User: The target is a CdiI immunity protein domain-containing protein from Pseudomonas, possibly just one domain of it: MKTDQYANLSRLLGCYFHQDWTEEFSDSNHVFEEIVKCEPLSCLRDSVKEIEHLLSQPMTETDYSEIMTTTLGCYFEPSSEHTHYSDWLSKMAIYFTSQQ

The starting binder is a nanobody: EVQLVESGGGVVQPGGSLRLSCAASGFTEGFLRMYWYRQAAGIERELIASIGLLGDADYADSVKGRFTISRDNSENTMYLQMNSLRAEDTGLYYCVKYAYSSSPVVSAYDVWGQGTLVTVSS

Predicted structure:
């Protein structure tokens, strides 16, 4: 998976869901709120497009785990919120869109 | 469970117009990209239009300029406005959402509507 087609998403995930993100935020929803508060609208729109593209790929949850953690640098663990990466990414995209 | 129901099909003369609707329900997450396909007798299904969460649309060359896809996220509904209809547009029109699967066996599974028939004849 090439990281350049997901560069905006990779930046957001690496910056906001960093190694120690749980010291700052109680759950991923609070992180989404911070992203919407701090990031320009163009970044939110680009992230939604990147998520839609990623979710259109023929991938399993094991594939998502590898891409999210190793390629995109995301430290969120879906089991901590009783979810899967695919559902979680869908929630993020919908939330970003609802805030426009 | 997501359910998709198409409506608005019918019989129309060449040059006429129809507006198809696709109602979607039973989903807590909302809808990402949605698609319109059509299928004429004896031919494989053709992707004719798609629309993303932000309203960004793509069209097959065969319908570009004549068809307009839109969506209303607040009503969970997608529309296809079909103008300047031709005999070649006759077929069964489906709305489709590709659902994500946590199963390693299938990359995604399709949620298909039952289809709505469009007949363009003089």
């Amino acid at each position: 998976m090439k990281t350049d087609q997901y560069a905006n998403l990779s930046r957001l995930l690496g910056c906001y869901f960093h190694q120690d993100w749980t010291e700052e935020f109680s759950d991923s929803n609070h992180v989404f709120e911070e992203i919407v508060k701090c990031e320009p609208l163009s970044c939110l729109r680009d992230s939604v497009k990147e998520i839609e593209h990623l979710l259109s790929q023929p991938m399993t949850e094991t594939d998502y785990s590898e891409i999210m953690t190793t390629t995109l640098g995301c430290y969120f663990e879906p089991s901590s919120e009783h979810t899967h990466y695919s559902d979680w990414l869908s929630k993020m995209a919908i939330y970003f869109t609802s805030q426009q | 469970e997501v359910q998709l129901v198409e409506s608005g099909g019918g019989v129309v003369q060449p040059g006429g117009s129809l507006r198809l609707s696709c109602a979607a329900s039973g989903f807590t997450e909302g809808f990402l990209r949605m698609y319109w396909y059509r299928q004429a007798a004896g031919i494989e299904r053709e992707l004719i239009a798609s629309i993303g969460l932000l309203g960004d649309a793509d069209y097959a060359d065969s319908v570009k300029g004549r068809f307009t896809i839109s969506r209303d996220n607040s009503e969970n509904t997608m529309y296809l406005q079909m103008n300047s209809l031709r005999a070649e547009d006759t077929g069964l029109y489906y709305c489709v959402k590709y659902a994500y699967s946590s199963s390693p066996v299938v990359s995604a599974y399709d949620v298909w509507g039952q289809g709505t028939l469009v007949t363009v004849s003089s």

Where do they meet?

Expert: Mainly along the target's helices. In the binder's CDR2 loop, L53 rests against target V48, A93, I94 and T97, and L54 against target R45, V48, K49 and T97. L32 in CDR1 meets target E52 and L55, while Y100 in CDR3 meets target L55 and S86. Numbering is sequential along each chain, not by an antibody scheme. All structures and binding changes here are computed, not measured.

User: Is this binder improved by L32Q with L54S?

Expert: It appears not; predicted binding worsens. In the parent sequence, these leucines cover target E52 and L55 and the patch around target V48. With polar replacements, the design has no reliable pose. Lost hydrophobic packing is a plausible cause, though neither substitution can be blamed alone.

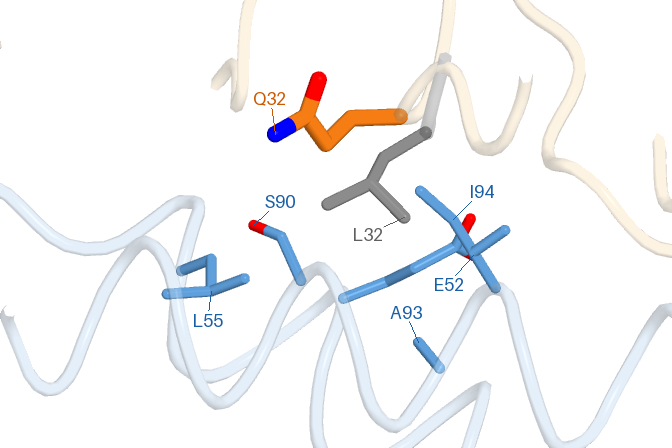
L32Q laid onto the parent's pose near target E52, L55 and I94, with the old side chain gray, the new one orange and target residues blue. The close-ups each come from a single predicted structure, whose polar contacts are dashed; the description keeps to bonds found in a majority of the models.

User: What's the likely effect of P104L?

Expert: Likely a loss in binding. Binder P104, in CDR3, only grazes target T60, and the leucine design cannot be placed with confidence. So slight a contact explains little; proline's rigidity may help shape the loop in this parent.

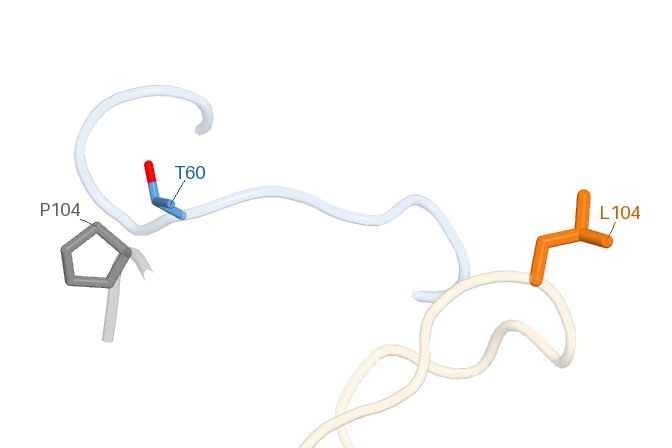
P104L laid onto the parent's pose beside target T60.

User: Tell me whether Y100W leaves binding better or worse than in the parent sequence.

Expert: Neither; predicted binding looks about equal. Tryptophan lies against target L55 and S86 just as tyrosine does, so the larger ring seems to add nothing useful. The parent keeps Y100.

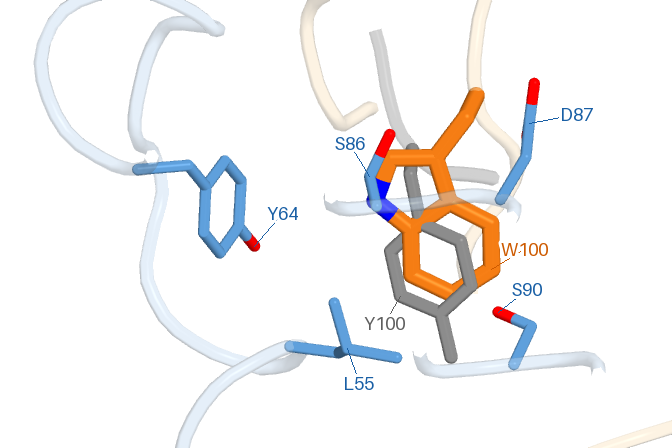
Y100W with target L55, Y64, S86 and S90.

User: Would R33H with L53Y hurt the binder's grip on the target?

Expert: Yes, it is expected to weaken binding. Binder R33, in CDR1, only brushes target E52, but L53 sits among target V48, A93, I94 and T97 and makes a backbone hydrogen bond to target E52. No dependable pose emerges afterwards. Tyrosine may be too bulky for that largely nonpolar patch, although losing arginine's charge near a glutamate could also matter.

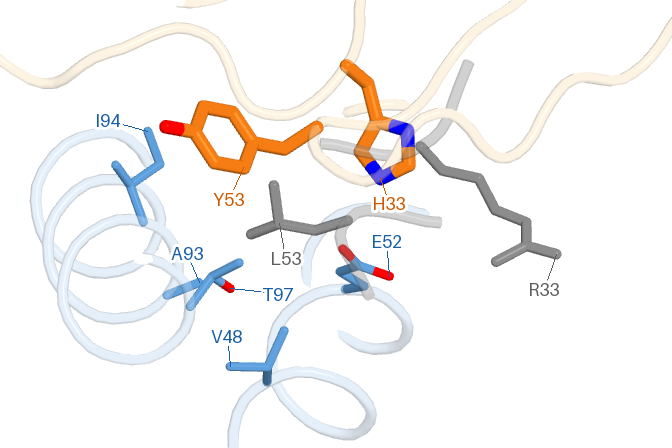
L53Y and R33H with target V48, E52, A93, I94 and T97.

User: How would L32K change the binder's engagement with the target?

Expert: It weakens the modelled engagement. The leucine lies against target E52 and L55, whereas the lysine design has an uncertain placement. A positive charge might seem to suit the glutamate, but the result suggests that nonpolar packing matters more here.

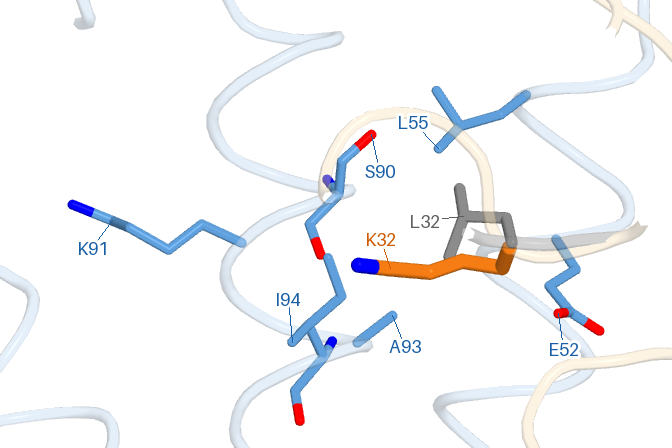
L32K laid onto the parent's pose near target E52, L55, S90 and I94.

User: Classify the effect of L54Y on binding as increased, decreased or unchanged.

Expert: Decreased, by prediction. Binder L54 fits against target V48 and T97, along with target R45 and K49, whose long side chains offer nonpolar surface despite their charged tips. The tyrosine design finds no convincing pose, perhaps because a long, rigid ring fits less well than a branched chain.

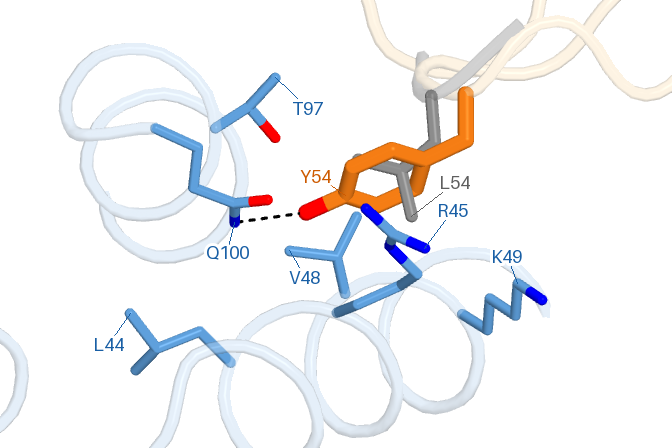
L54Y with target R45, V48, K49 and T97.

User: Is the binder improved by P104Y with V105D?

Expert: It appears so; predicted binding improves, and this design becomes the parent sequence. Where proline grazed target T60, Y104 leans on target H84. Binder V105 had no consistent contact, while D105 lands near target D87, a normally unfavorable pairing of negative charges. The pose shifts, and binder L32 leaves target E52. The new ring contact may help, but the two substitutions cannot be credited separately.

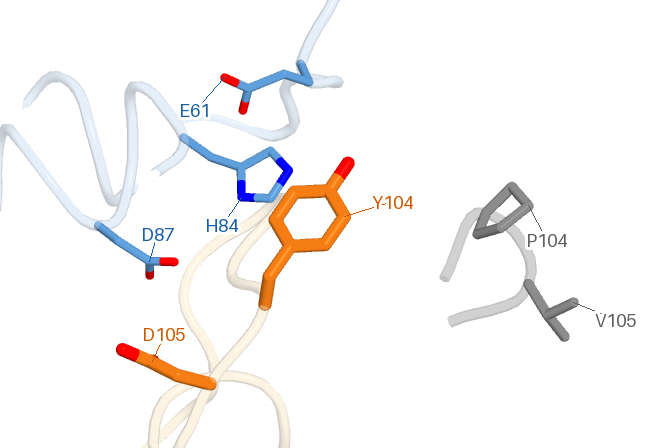
P104Y and V105D near target E61, H84 and D87, with the old binder laid onto the new pose.

User: What's the likely effect of Y100P with Y104P?

Expert: Likely no real change in binding. The pose shifts again: binder position 100 moves from target S90 to S86, and position 104 trades target H84 for backbone hydrogen bonding to target T60 and T62. Binder L32 regains target E52, binder S102 meets target H84, binder S103 pairs backbones with target E61, and binder D105 leaves target D87. These gains may offset the lost rings. The parent keeps both tyrosines.

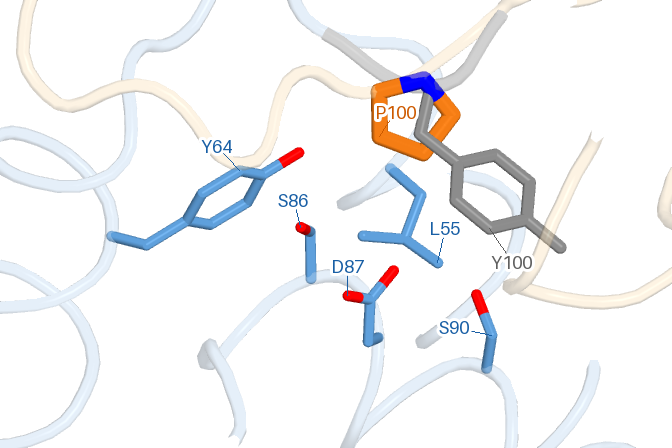
Y100P with target L55, Y64, S86 and S90.

User: Does S102K leave binding better or worse than in the parent sequence?

Expert: Better, by a large predicted margin, and this design becomes the parent. Binder S102 made a backbone hydrogen bond to target S86. Lysine instead lies along the target loop at P58, M59 and T60, bonding backbone to backbone with M59. Binder Y100 gains a backbone hydrogen bond to target Y64, binder S101 bonds to target E61, and binder L32 returns to target E52, while binder Y104 leaves target H84. The benefit seems to come from lysine's long chain and a better seated CDR3, since no salt bridge appears.

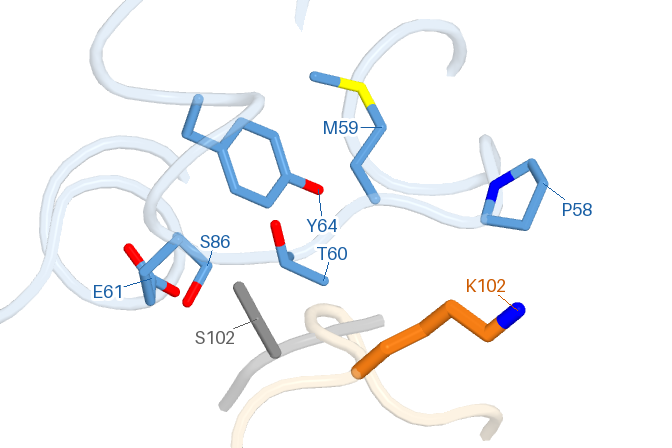
S102K with target P58, M59, T60, E61 and S86.

User: Would G52Y help or hurt the binder's grip?

Expert: It would hurt, weakening predicted binding greatly. Binder G52 lightly touches target E52, and with tyrosine there is no trustworthy pose. Glycine has no side chain and permits unusual backbone angles, so a large ring may crowd the target or distort CDR2 right beside the binder's L53.

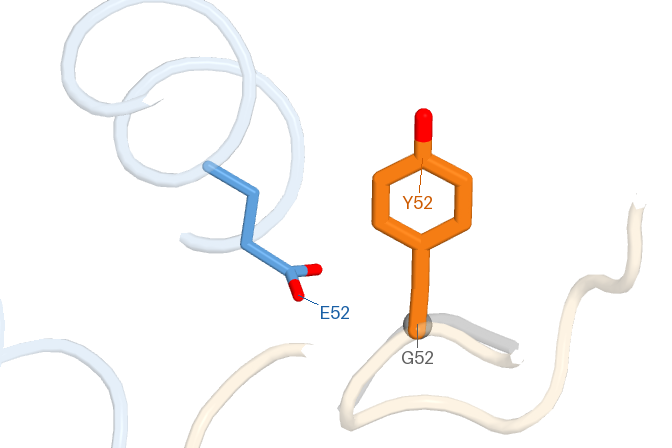
G52Y beside target E52.

User: How would S107I change engagement with the target?

Expert: It is predicted to weaken engagement. Binder S107, in CDR3, has no stable contact, while isoleucine reaches target P58 and M59 and the pose shifts. Binder Y100 gains contact with target S86 and D87, including a hydrogen bond to the latter, but loses its bond to target Y64. Binder S101 releases target E61, and binder K102 leaves target P58. Isoleucine may be competing for surface that the lysine already uses well.

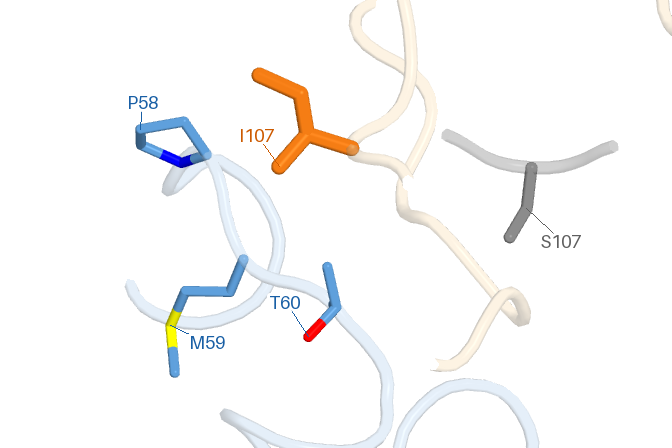
S107I near target P58, M59 and T60, with the old binder laid onto the new pose.

User: Classify binding after S101Y as increased, decreased or unchanged.

Expert: Sharply decreased in the prediction. The serine hydrogen bonds to target E61, whereas tyrosine only skims target M59, T60 and S86. Binder Y100 loses its bond to target Y64, and binder K102 loses both target P58 and the backbone bond to target M59. Binder Y104 picks up target H84 and D87, apparently too little to compensate. The ring probably pushes CDR3 out of its close fit.

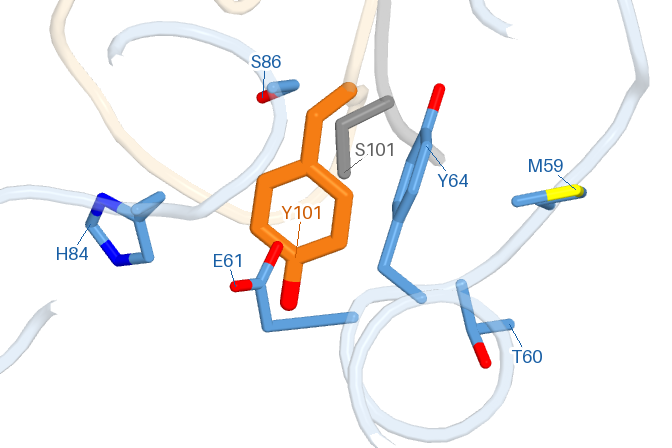
S101Y with target M59, T60, E61, Y64 and S86.

User: Is the binder improved by D105Y?

Expert: It appears not; computed binding is far worse. In the current parent, D105 hydrogen bonds to target H84, and the tyrosine design cannot be reliably positioned. A short carboxylate is a good partner for histidine, and a bulky, neutral ring probably cannot reproduce that geometry.

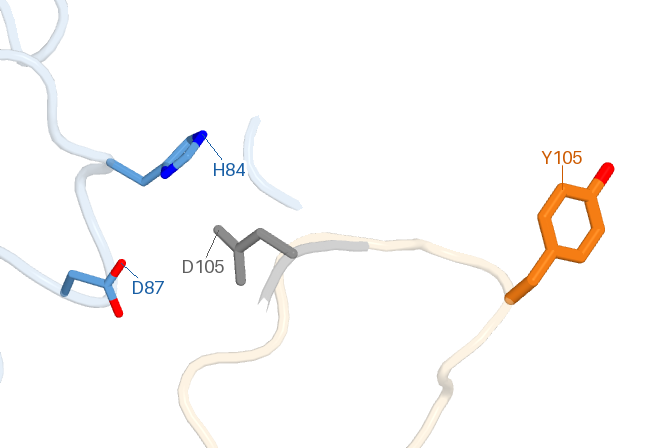
D105Y laid onto the parent's pose near target H84 and D87.

User: What's the likely effect of L54I with S107N?

Expert: Likely no real change in binding, so the parent stays. Isoleucine keeps leucine's contacts with target R45, V48 and K49, drops target T97 and adds a backbone hydrogen bond to target R45. Binder position 107, previously free, just brushes target S90. Binder S101 switches from target E61 to M59, and binder K102 gains target E61, while binder L32 loses target L55 and binder Y100 its bond to target Y64. These exchanges seem to balance, with isoleucine preserving leucine's size and character.

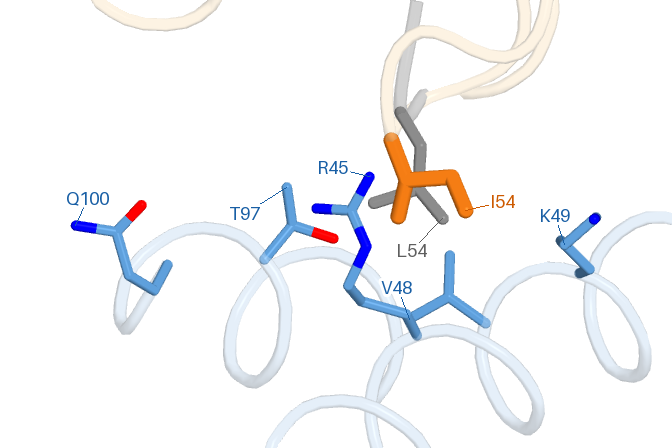
L54I with target R45, V48, K49 and T97.

User: Tell me whether L53H with S101V binds better or worse than the parent sequence.

Expert: Much worse, as modelled. Histidine puts a polar ring where leucine met target V48, A93, I94 and T97, and valine removes the hydroxyl that bonded to target E61. No clear pose results, and either substitution, or both, could be responsible.

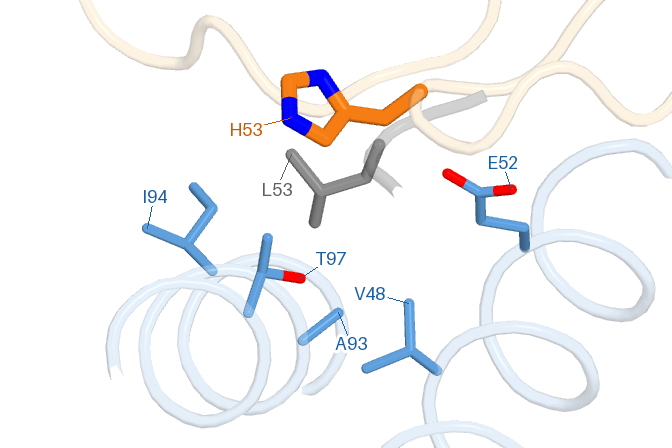
L53H with target V48, E52, A93, I94 and T97.

User: Would G52Y with L54N hurt the binder's grip?

Expert: Yes, predicted binding falls steeply. The design adds bulk where glycine grazed target E52 and puts a polar amide where leucine met target R45, V48, K49 and T97. Its placement is unresolved. G52Y alone already gives a large predicted loss, so the share due to L54N is unknown.

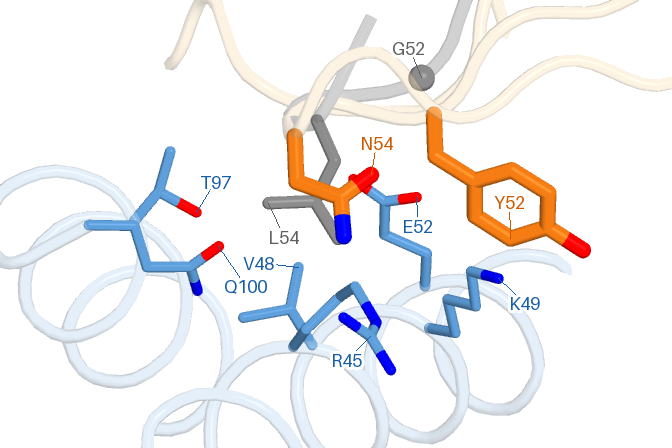
L54N and G52Y with target R45, V48, K49, E52 and T97.

User: Which design comes out best overall?

Expert: The one carrying S102K, P104Y and V105D. Its interface is modelled with confidence, and it is predicted to bind far better than the start: EVQLVESGGGVVQPGGSLRLSCAASGFTEGFLRMYWYRQAAGIERELIASIGLLGDADYADSVKGRFTISRDNSENTMYLQMNSLRAEDTGLYYCVKYAYSKSYDVSAYDVWGQGTLVTVSS

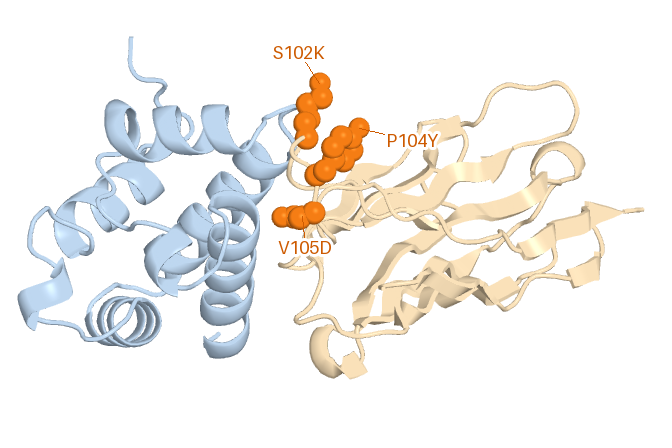
The whole final complex, with the target pale blue, the binder pale orange and side chains that differ from the start as orange spheres.

User: What does this target want from a binder?

Expert: On the target's helices, the predictions favor branched nonpolar side chains: binder L32 against target E52, L55 and S90, binder L53 against target V48, A93, I94 and T97, and leucine, or perhaps isoleucine, at binder position 54 against target R45, V48 and K49.

In CDR3, they favor a close, hydrogen-bonded fit to the target's loops. Small binder serines S101 and S103 bond to target E61, the long K102 lies along target P58 to T60, and binder D105 bonds to target H84. Binder position 100 looks more tolerant, and Y104 has no clear contact in the best design, so its own contribution is uncertain.

The predictions argue against lysine at binder position 32, tyrosine at 52, 54, 101 or 105, and isoleucine at 107. Polar or aromatic replacements for the interface leucines generally fare poorly, though several appear only in pairs. An added contact seems worthwhile only if it does not displace better ones.